Substitutions in a nanobody against an ester cyclase

The target is an ester cyclase from Actinomycetota, or possibly one domain of that protein. The site considered here is a largely helical surface near the start of the chain, together with neighbouring loops and a little of a strand.

Target sequence: MNSVSERNKHKVRLFVEAVWNQGQLELVDELVAADYIGRVGCAHPGIRGPRGVRQFVASRRRTHPGLYIRIEDQIAEEDRVVTRWQATTSESAGRPPGAPPGAVRCCEGISIVRLIAGKQVDSHTQYSDLTSASAGRSPRSYPGTAGRVRGAQPLATHSPEE

Starting binder, a nanobody of 118 residues: QVQLQESGGGLVQAGGSLRLSCAASGTTEIINLMGWYRQAPGKEREFVATIFDDGSTLYADSVKGRFTISRDNAKNTVYLQMNSLKPEDTAVYYCAVSLPYRRGLSYWGQGTQVTVSS

In silico complex, binder last:
């Protein structure tokens, strides 16, 4: 790893692949700072610390069987990593007609993560919710075309449950 | 189905070296992450090192400068060269791999014991 920016990109990739896609929650303490705050959109409270991240990831994986996050692009500069991603679920929603084998769409988004000393300290995520319930809104477009629920950063809610 | 075969653990004196190997079989897909974790008695499993499909690496702070991870893509094998071993490195070491587009827990090896004596 040659630069801080390149190292930070790889840490975010590891977070997406190992924590979100594979459920390796023990890695969260290595990748997320104790004072971490994650935010999604403008209408929700923050996810706090490694415990909040673990609880959020576990909950989303349980309620969305087959949830998989694909990184579409990453750009990093100084202490920030921007990740464009899509989230799909393969379960009961079925597959869109004409899609490649296994493709299922649910949301896509962009997450901006700040890292200090190789750990995530905050994040902001904007995403398009492509579930059938989100159709019909016209004035604001959601960026991107294919989606996943979340990229490199979890939503902001701390829960004491396991 | 992916199968992992670990080797190279053992007993070594402090300051010594060991090289762990983990061969993955049962897939022709590109393995995007290959890594090592460890678990000492009475402790939670912790991250040691990972290597990406593009050759870039990440290490836990406790092993930086002493351990080197590498991979041989032709053999689907990840290696962990452990130098300057300390008693604190005593643990069962687990290999883990991830494939793109596969949901679930990482594929894990059964573990190999590394014991570092004073």

Nothing here is measured: structures and outcomes alike are computed predictions. Residues are numbered sequentially along each chain, without an antibody numbering scheme, and CDR1, CDR2 and CDR3 are the nanobody's variable loops. Every substitution is made in the binder, and each design is built on and compared with the incumbent, the best design so far.

1. If we introduce S56A+G104K, should we expect the binder to improve? Prediction: yes, expect an improvement. The starting nanobody cannot be placed reliably on the target, whereas this design can. In CDR2, A56 rests against target H10, while K104 in CDR3 finds no lasting partner. The alanine is tempting to credit, but the substitutions arrive together and their effects cannot be separated. This design becomes the incumbent.

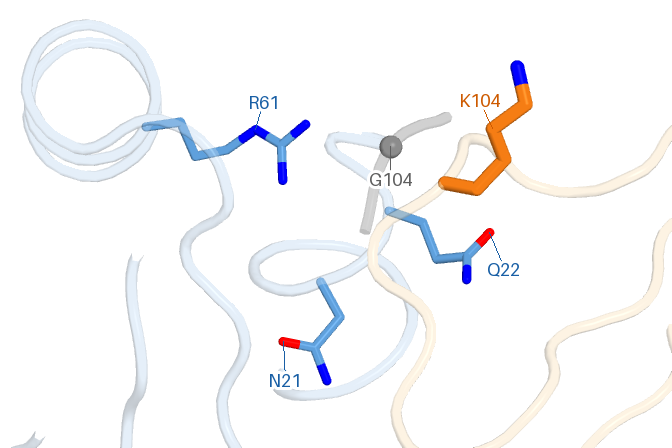
G104K is shown near target N21, Q22 and R61, with the old residue in gray, the new side chain in orange and target residues in blue. Only one of the repeated predictions is pictured each time, with dashes for its possible hydrogen bonds; the description keeps to bonds found in a majority of the models.

2. Does Y101G favour or disfavour binding to the target? Prediction: it favours binding. In CDR3, Y101 lies against target Y68 and R70, and its backbone hydrogen bonds to that Y68. Glycine gives up the ring contacts but keeps the bond. Elsewhere, binder Y37, F47 and L58 gain contact with target L27, L14 and H10 respectively, though binder N32 loses its hydrogen bond to target E17. A smaller, more flexible residue may let the nanobody settle against the helices. Y101G is carried forward.

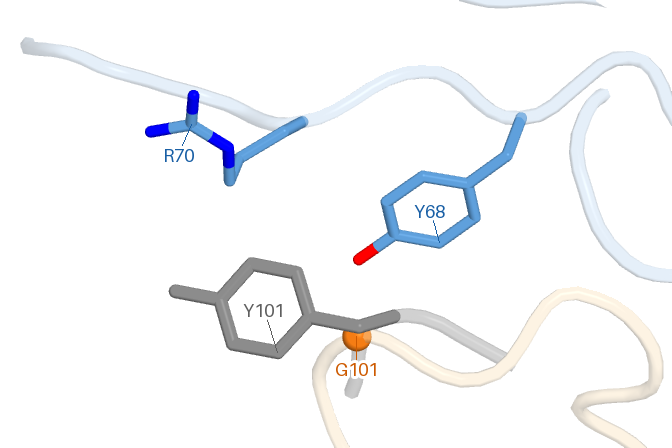
Y101G is shown with target Y68 and R70.

3. Would F52L help or hurt the interaction? Prediction: it helps. The CDR2 phenylalanine touches target H10, R13 and L14; with leucine the pose shifts, and the side chain meets target R13, L14 and E17. Binder N32 regains its bond to target E17, and binder L33 and A56 reach target A18 and L14 respectively. Binder Y37 and F47 give up their recent contacts, and binder D54 loses a hydrogen bond to target H10. Leucine probably fits this helical face better than a broad ring while remaining hydrophobic. This is the new incumbent.

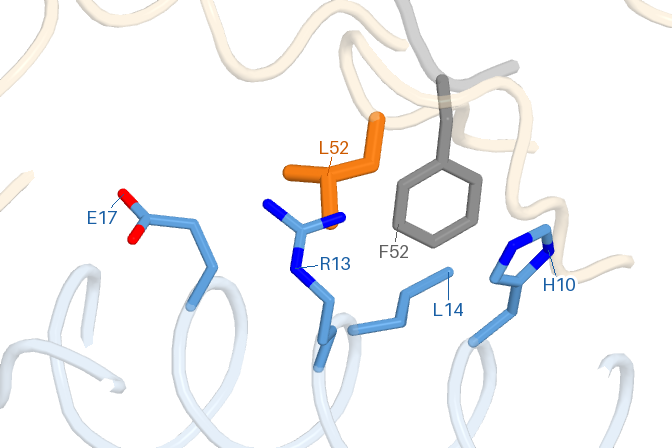
F52L is shown with target H10, R13, L14 and E17.

4. Is complex formation favoured or disfavoured by N32D+L33P? Prediction: strongly disfavoured. In the incumbent's CDR1, N32 hydrogen bonds to target E17 and L33 sits against target A18. After the change, the nanobody has no dependable placement. Aspartate may repel the target's glutamate, and proline, which restricts the backbone and lacks an amide hydrogen, may distort the loop. Either could be responsible, and neither is kept.

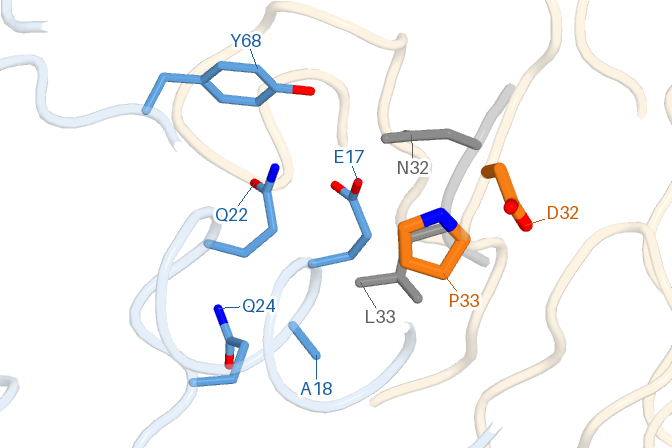
N32D+L33P is shown with target E17, A18, Q22, Q24 and Y68.

5. Should we expect R102F to improve the binder? Prediction: no, expect a decline. R102 in CDR3 hydrogen bonds through its backbone to target Q22, whereas phenylalanine leans on target G66. Binder L99 picks up a backbone bond to target Q22, but binder G101 loses its bond to target Y68, and binder R103 loses its contact with target G66 and its bond to target L67. Accommodating the ring seems to rearrange the loop at its neighbours' expense. The incumbent stands.

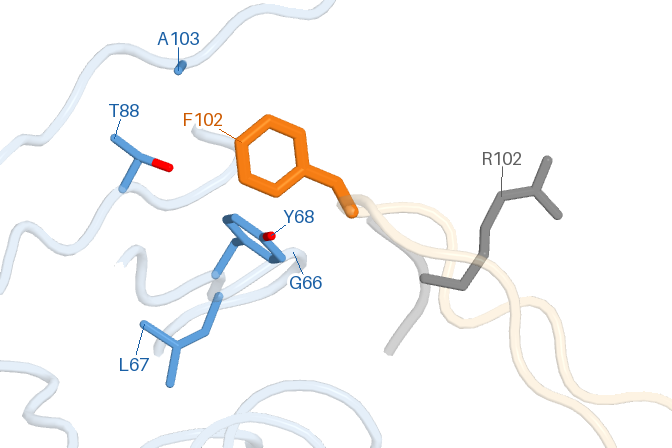
R102F is shown near target G66, L67 and Y68, with the old binder laid onto the new pose.

6. What does R102N do to binding, favour it or disfavour it? Prediction: it disfavours binding. The backbone bond to target Q22 goes again, and asparagine only grazes target N21. Binder R103 is relieved of a close approach to the like charge of target R61, but also loses its hold on target L67. Since aromatic and polar replacements both fall short, the shared problem may be the positioning of the loop. The incumbent is unchanged.

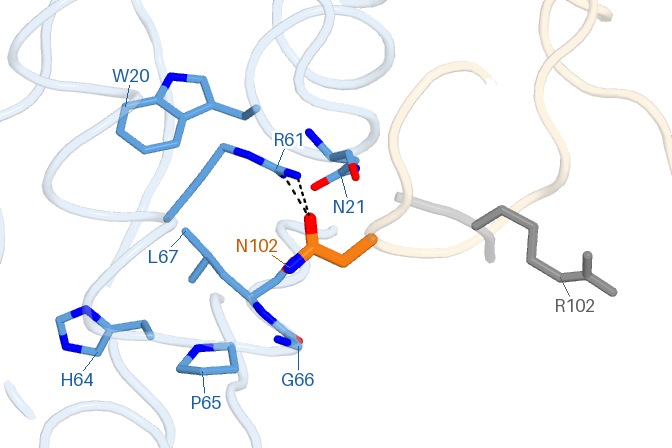
R102N is shown near target N21, R61, G66 and L67, with the old binder superimposed on the new pose.

7. Would L52A+R103K help or hurt the interaction? Prediction: it hurts badly. Where L52 spans target R13, L14 and E17, alanine merely brushes that L14. In CDR3, K103 stays against target G66 and makes a backbone hydrogen bond to target R61, but lacks arginine's contact with target L67 and its bond to that residue's backbone. Lost hydrophobic bulk in CDR2 is a plausible cause, although the lysine may contribute. Both substitutions are dropped.

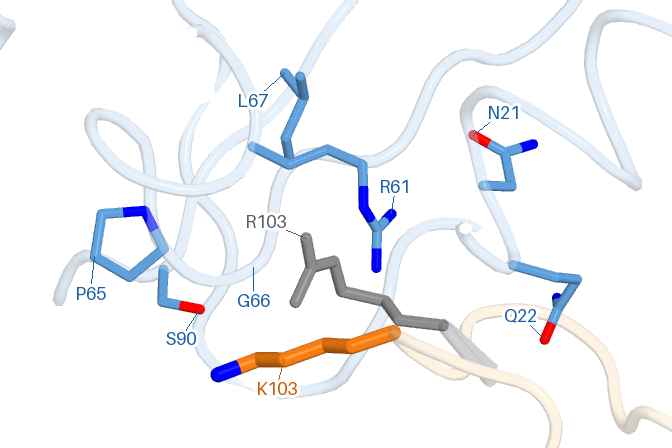
R103K is shown with target N21, Q22, R61, G66 and L67.

8. Does L58W make complex formation more or less favourable? Prediction: far less favourable. L58 in CDR2 nestles among target L14, L27, E30 and L31, a mostly hydrophobic patch well suited to an aliphatic side chain. With tryptophan, no reliable arrangement of the complex emerges. The likely reading is that its large, rigid indole does not fit. The incumbent stays.

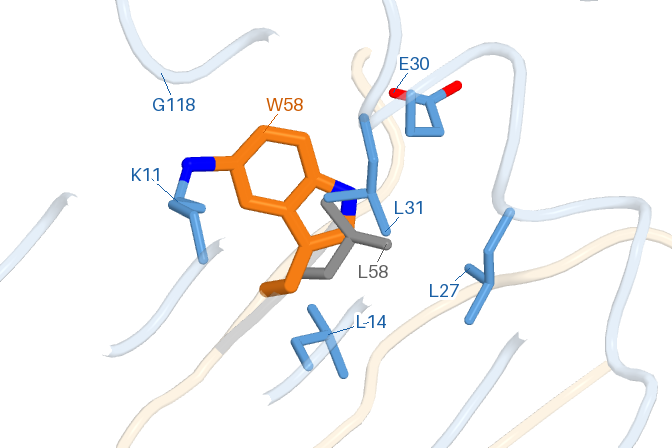
L58W is shown with target K11, L14, L27, E30 and L31.

9. If we introduce L52Y, should the binder improve? Prediction: no, expect a steep decline. Leucine's contacts with target R13, L14 and E17 give way to a complex too uncertain to interpret. Phenylalanine also fares worse than leucine here, which suggests that aromatic rings suit this position poorly, and tyrosine adds a hydroxyl that is costly to bury without a partner. L52 is retained.

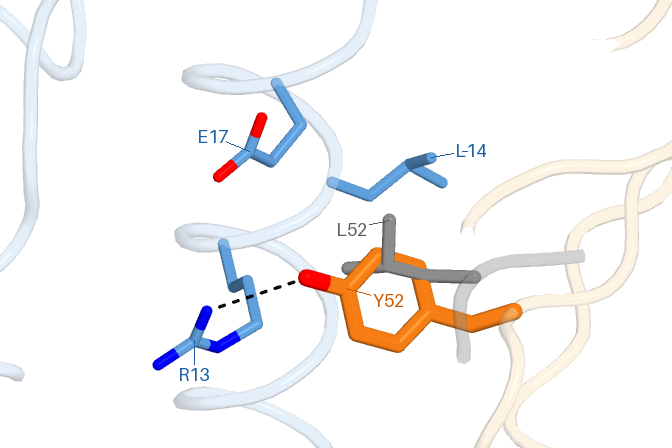
L52Y is shown with target R13, L14 and E17.

10. Does S98Y work for or against binding? Prediction: against it. S98 in CDR3 only skims target E17 and Q22. Tyrosine lies against target Q22 and Q24 and hydrogen bonds to the latter. However, binder R102 loses its backbone bond to target Q22, and binder R103, no longer close to target R61, loses its bond to target L67. The local gain apparently fails to repay the disturbance further along the loop, and S98 stays.

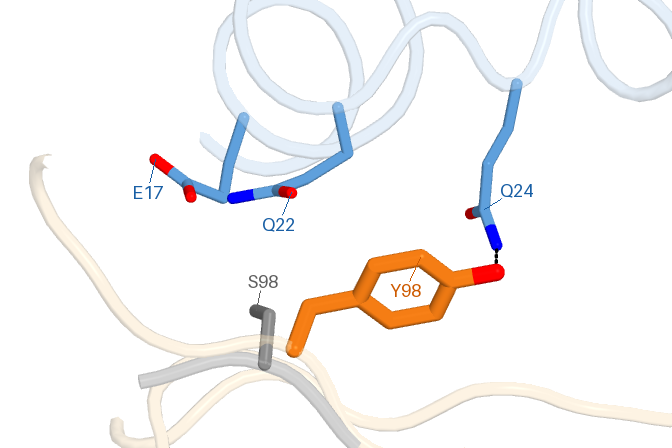
S98Y is shown with target E17, Q22 and Q24.

11. Would L33R help or hurt the interaction? Prediction: neither, really. Arginine preserves this CDR1 position's contact with target A18, probably through its aliphatic stem, and adds hydrogen bonds to target Q22 and Q24. Binder S98 also bonds to target Q22. In exchange, binder T50 and L58 leave target L14, and binder G101 loses its bond to target Y68. Gains and losses appear to cancel, and the incumbent keeps L33.

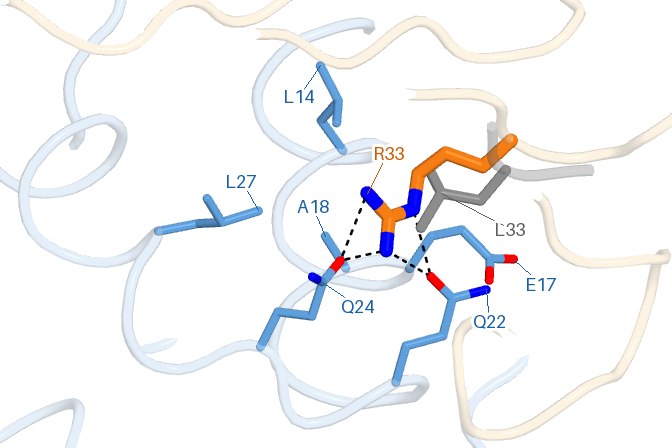
L33R is shown with target L14, A18, Q22 and Q24.

12. Is complex formation favoured or disfavoured by A56N? Prediction: heavily disfavoured. Like alanine, asparagine touches target H10 and L14, and it adds a hydrogen bond to the histidine's backbone. Yet binder T50, L52 and R103 lose contact with target L14, R13 and L67 respectively. A larger polar group may nudge CDR2 out of place, though the contacts do not fully explain so large a decline. A56 is kept.

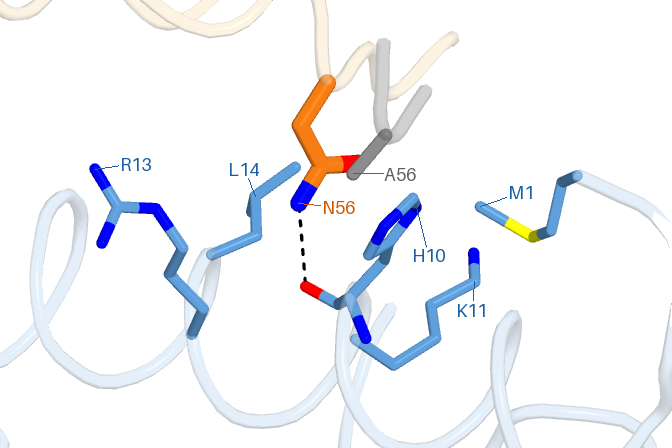
A56N is shown with target H10, K11, R13 and L14.

13. With L58V, should we expect a better binder? Prediction: yes, expect an improvement. Valine reaches the same target residues as leucine, namely L14, L27, E30 and L31. Binder F47 gains contact with target E26 and binder S98 bonds to target Q22, while binder T50 leaves target L14 and binder L105 loses a backbone bond to target Q22. Taken with the tryptophan result, this suggests that the patch prefers a compact hydrophobic group. The design takes over as incumbent.

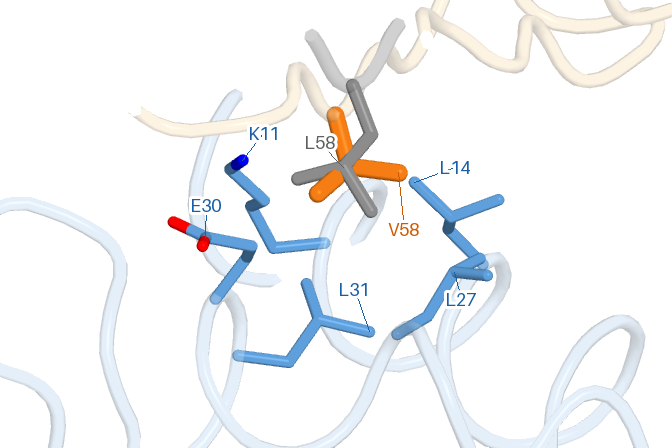
L58V is shown with target K11, L14, L27, E30 and L31.

14. Does D54S favour or disfavour binding? Prediction: it strongly disfavours binding. D54 in CDR2 rests against target H10 and forms a salt bridge with target R13. Serine, shorter and uncharged, keeps no consistent contact with the target. Losing the charge pair along with the histidine contact probably accounts for the decline, and the substitution is set aside.

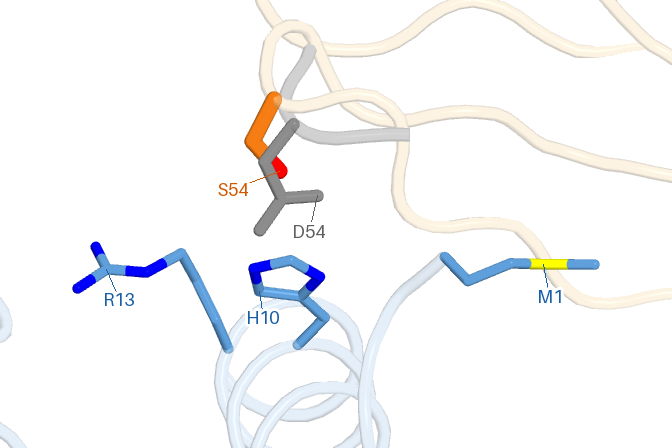
D54S is shown with target M1, H10 and R13.

15. Would N32L+R102T help or hurt the interaction? Prediction: it helps. In CDR1, L32 still touches target E17, though without asparagine's hydrogen bond. In CDR3, T102 keeps the backbone bond to target Q22 that phenylalanine and asparagine lose, and its hydroxyl bonds to the same residue. Binder L105 recovers its backbone bond to target Q22, and framework Y37 meets target E26. Firmer anchoring of CDR3 is a reasonable inference, but neither substitution is tested alone. Both enter the incumbent.

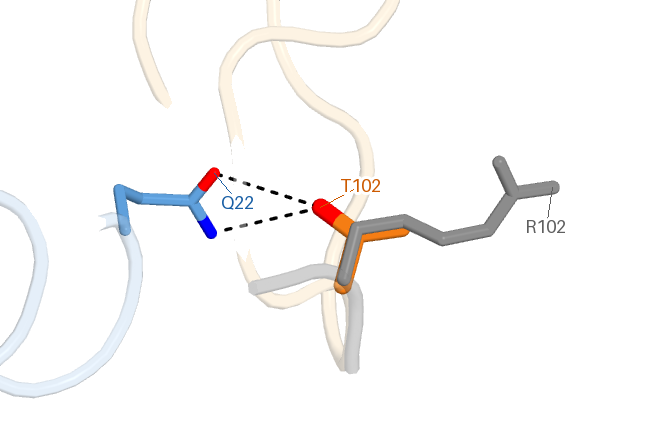
R102T is shown with target Q22.

16. Is complex formation favoured or disfavoured by D54E? Prediction: disfavoured. Glutamate preserves the salt bridge to target R13 and lies along that arginine, but gives up aspartate's contact with target H10. Binder S98 gains some contact with target Q22. The decline is milder than with serine, which suggests that charge matters most here and that length matters too. D54 remains.

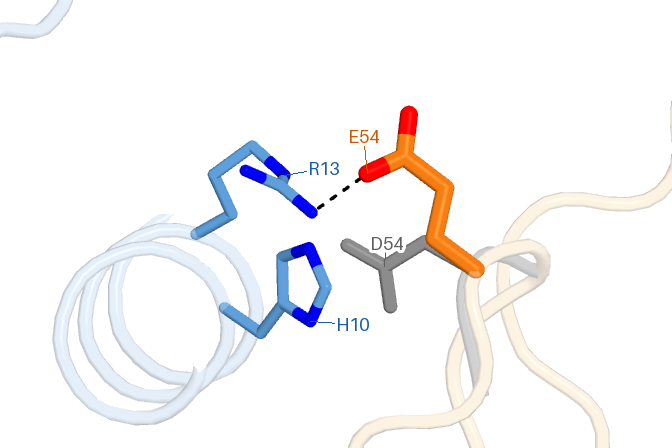
D54E is shown with target H10 and R13.

The best design overall is design 15, which carries N32L+F52L+S56A+L58V+Y101G+R102T+G104K. It is predicted to be far better than the starting nanobody, and its interface is modelled with confidence.

Final sequence: QVQLQESGGGLVQAGGSLRLSCAASGTTEIILLMGWYRQAPGKEREFVATILDDGATVYADSVKGRFTISRDNAKNTVYLQMNSLKPEDTAVYYCAVSLPGTRKLSYWGQGTQVTVSS

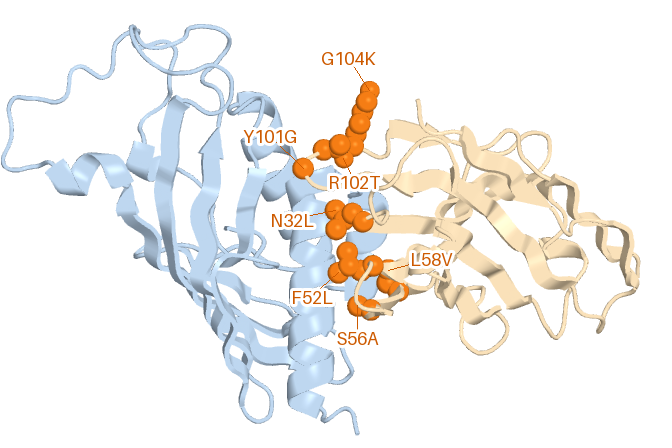
The whole final complex is shown with the target in pale blue, the binder in pale orange and the side chains that differ from the start as orange spheres.

What, then, does this target want from a binder? Against its helices, the predictions favour a CDR2 with closely sized hydrophobic side chains: leucine at 52 across target R13, L14 and E17, alanine at 56 beside target H10 and L14, and valine at 58 on the patch around target L27 and L31. They also favour aspartate at 54, which joins binder D53 in pairing with target R13. Leucines at 32 and 33 in CDR1 cover target E17 and A18, with arginine tolerated at 33. The framework contributes as well, through Y37 and F47 near target E26 and a salt bridge from K64 to target E30.

In CDR3, the predictions favour residues that preserve backbone hydrogen bonds. Glycine at 101 bonds to target Y68, threonine at 102 joins the backbones of binder K104 and L105 around target Q22, and arginine at 103 reaches the backbone of target L67.

The predictions argue against aromatic rings at binder positions 52, 58, 98, 101 and 102, asparagine at 56 or 102, and serine or glutamate at 54. N32D+L33P and L52A+R103K are disfavoured as pairs. Above all, they favour keeping the whole interface seated, since a new hydrogen bond can bring no predicted benefit when contacts elsewhere are lost with it.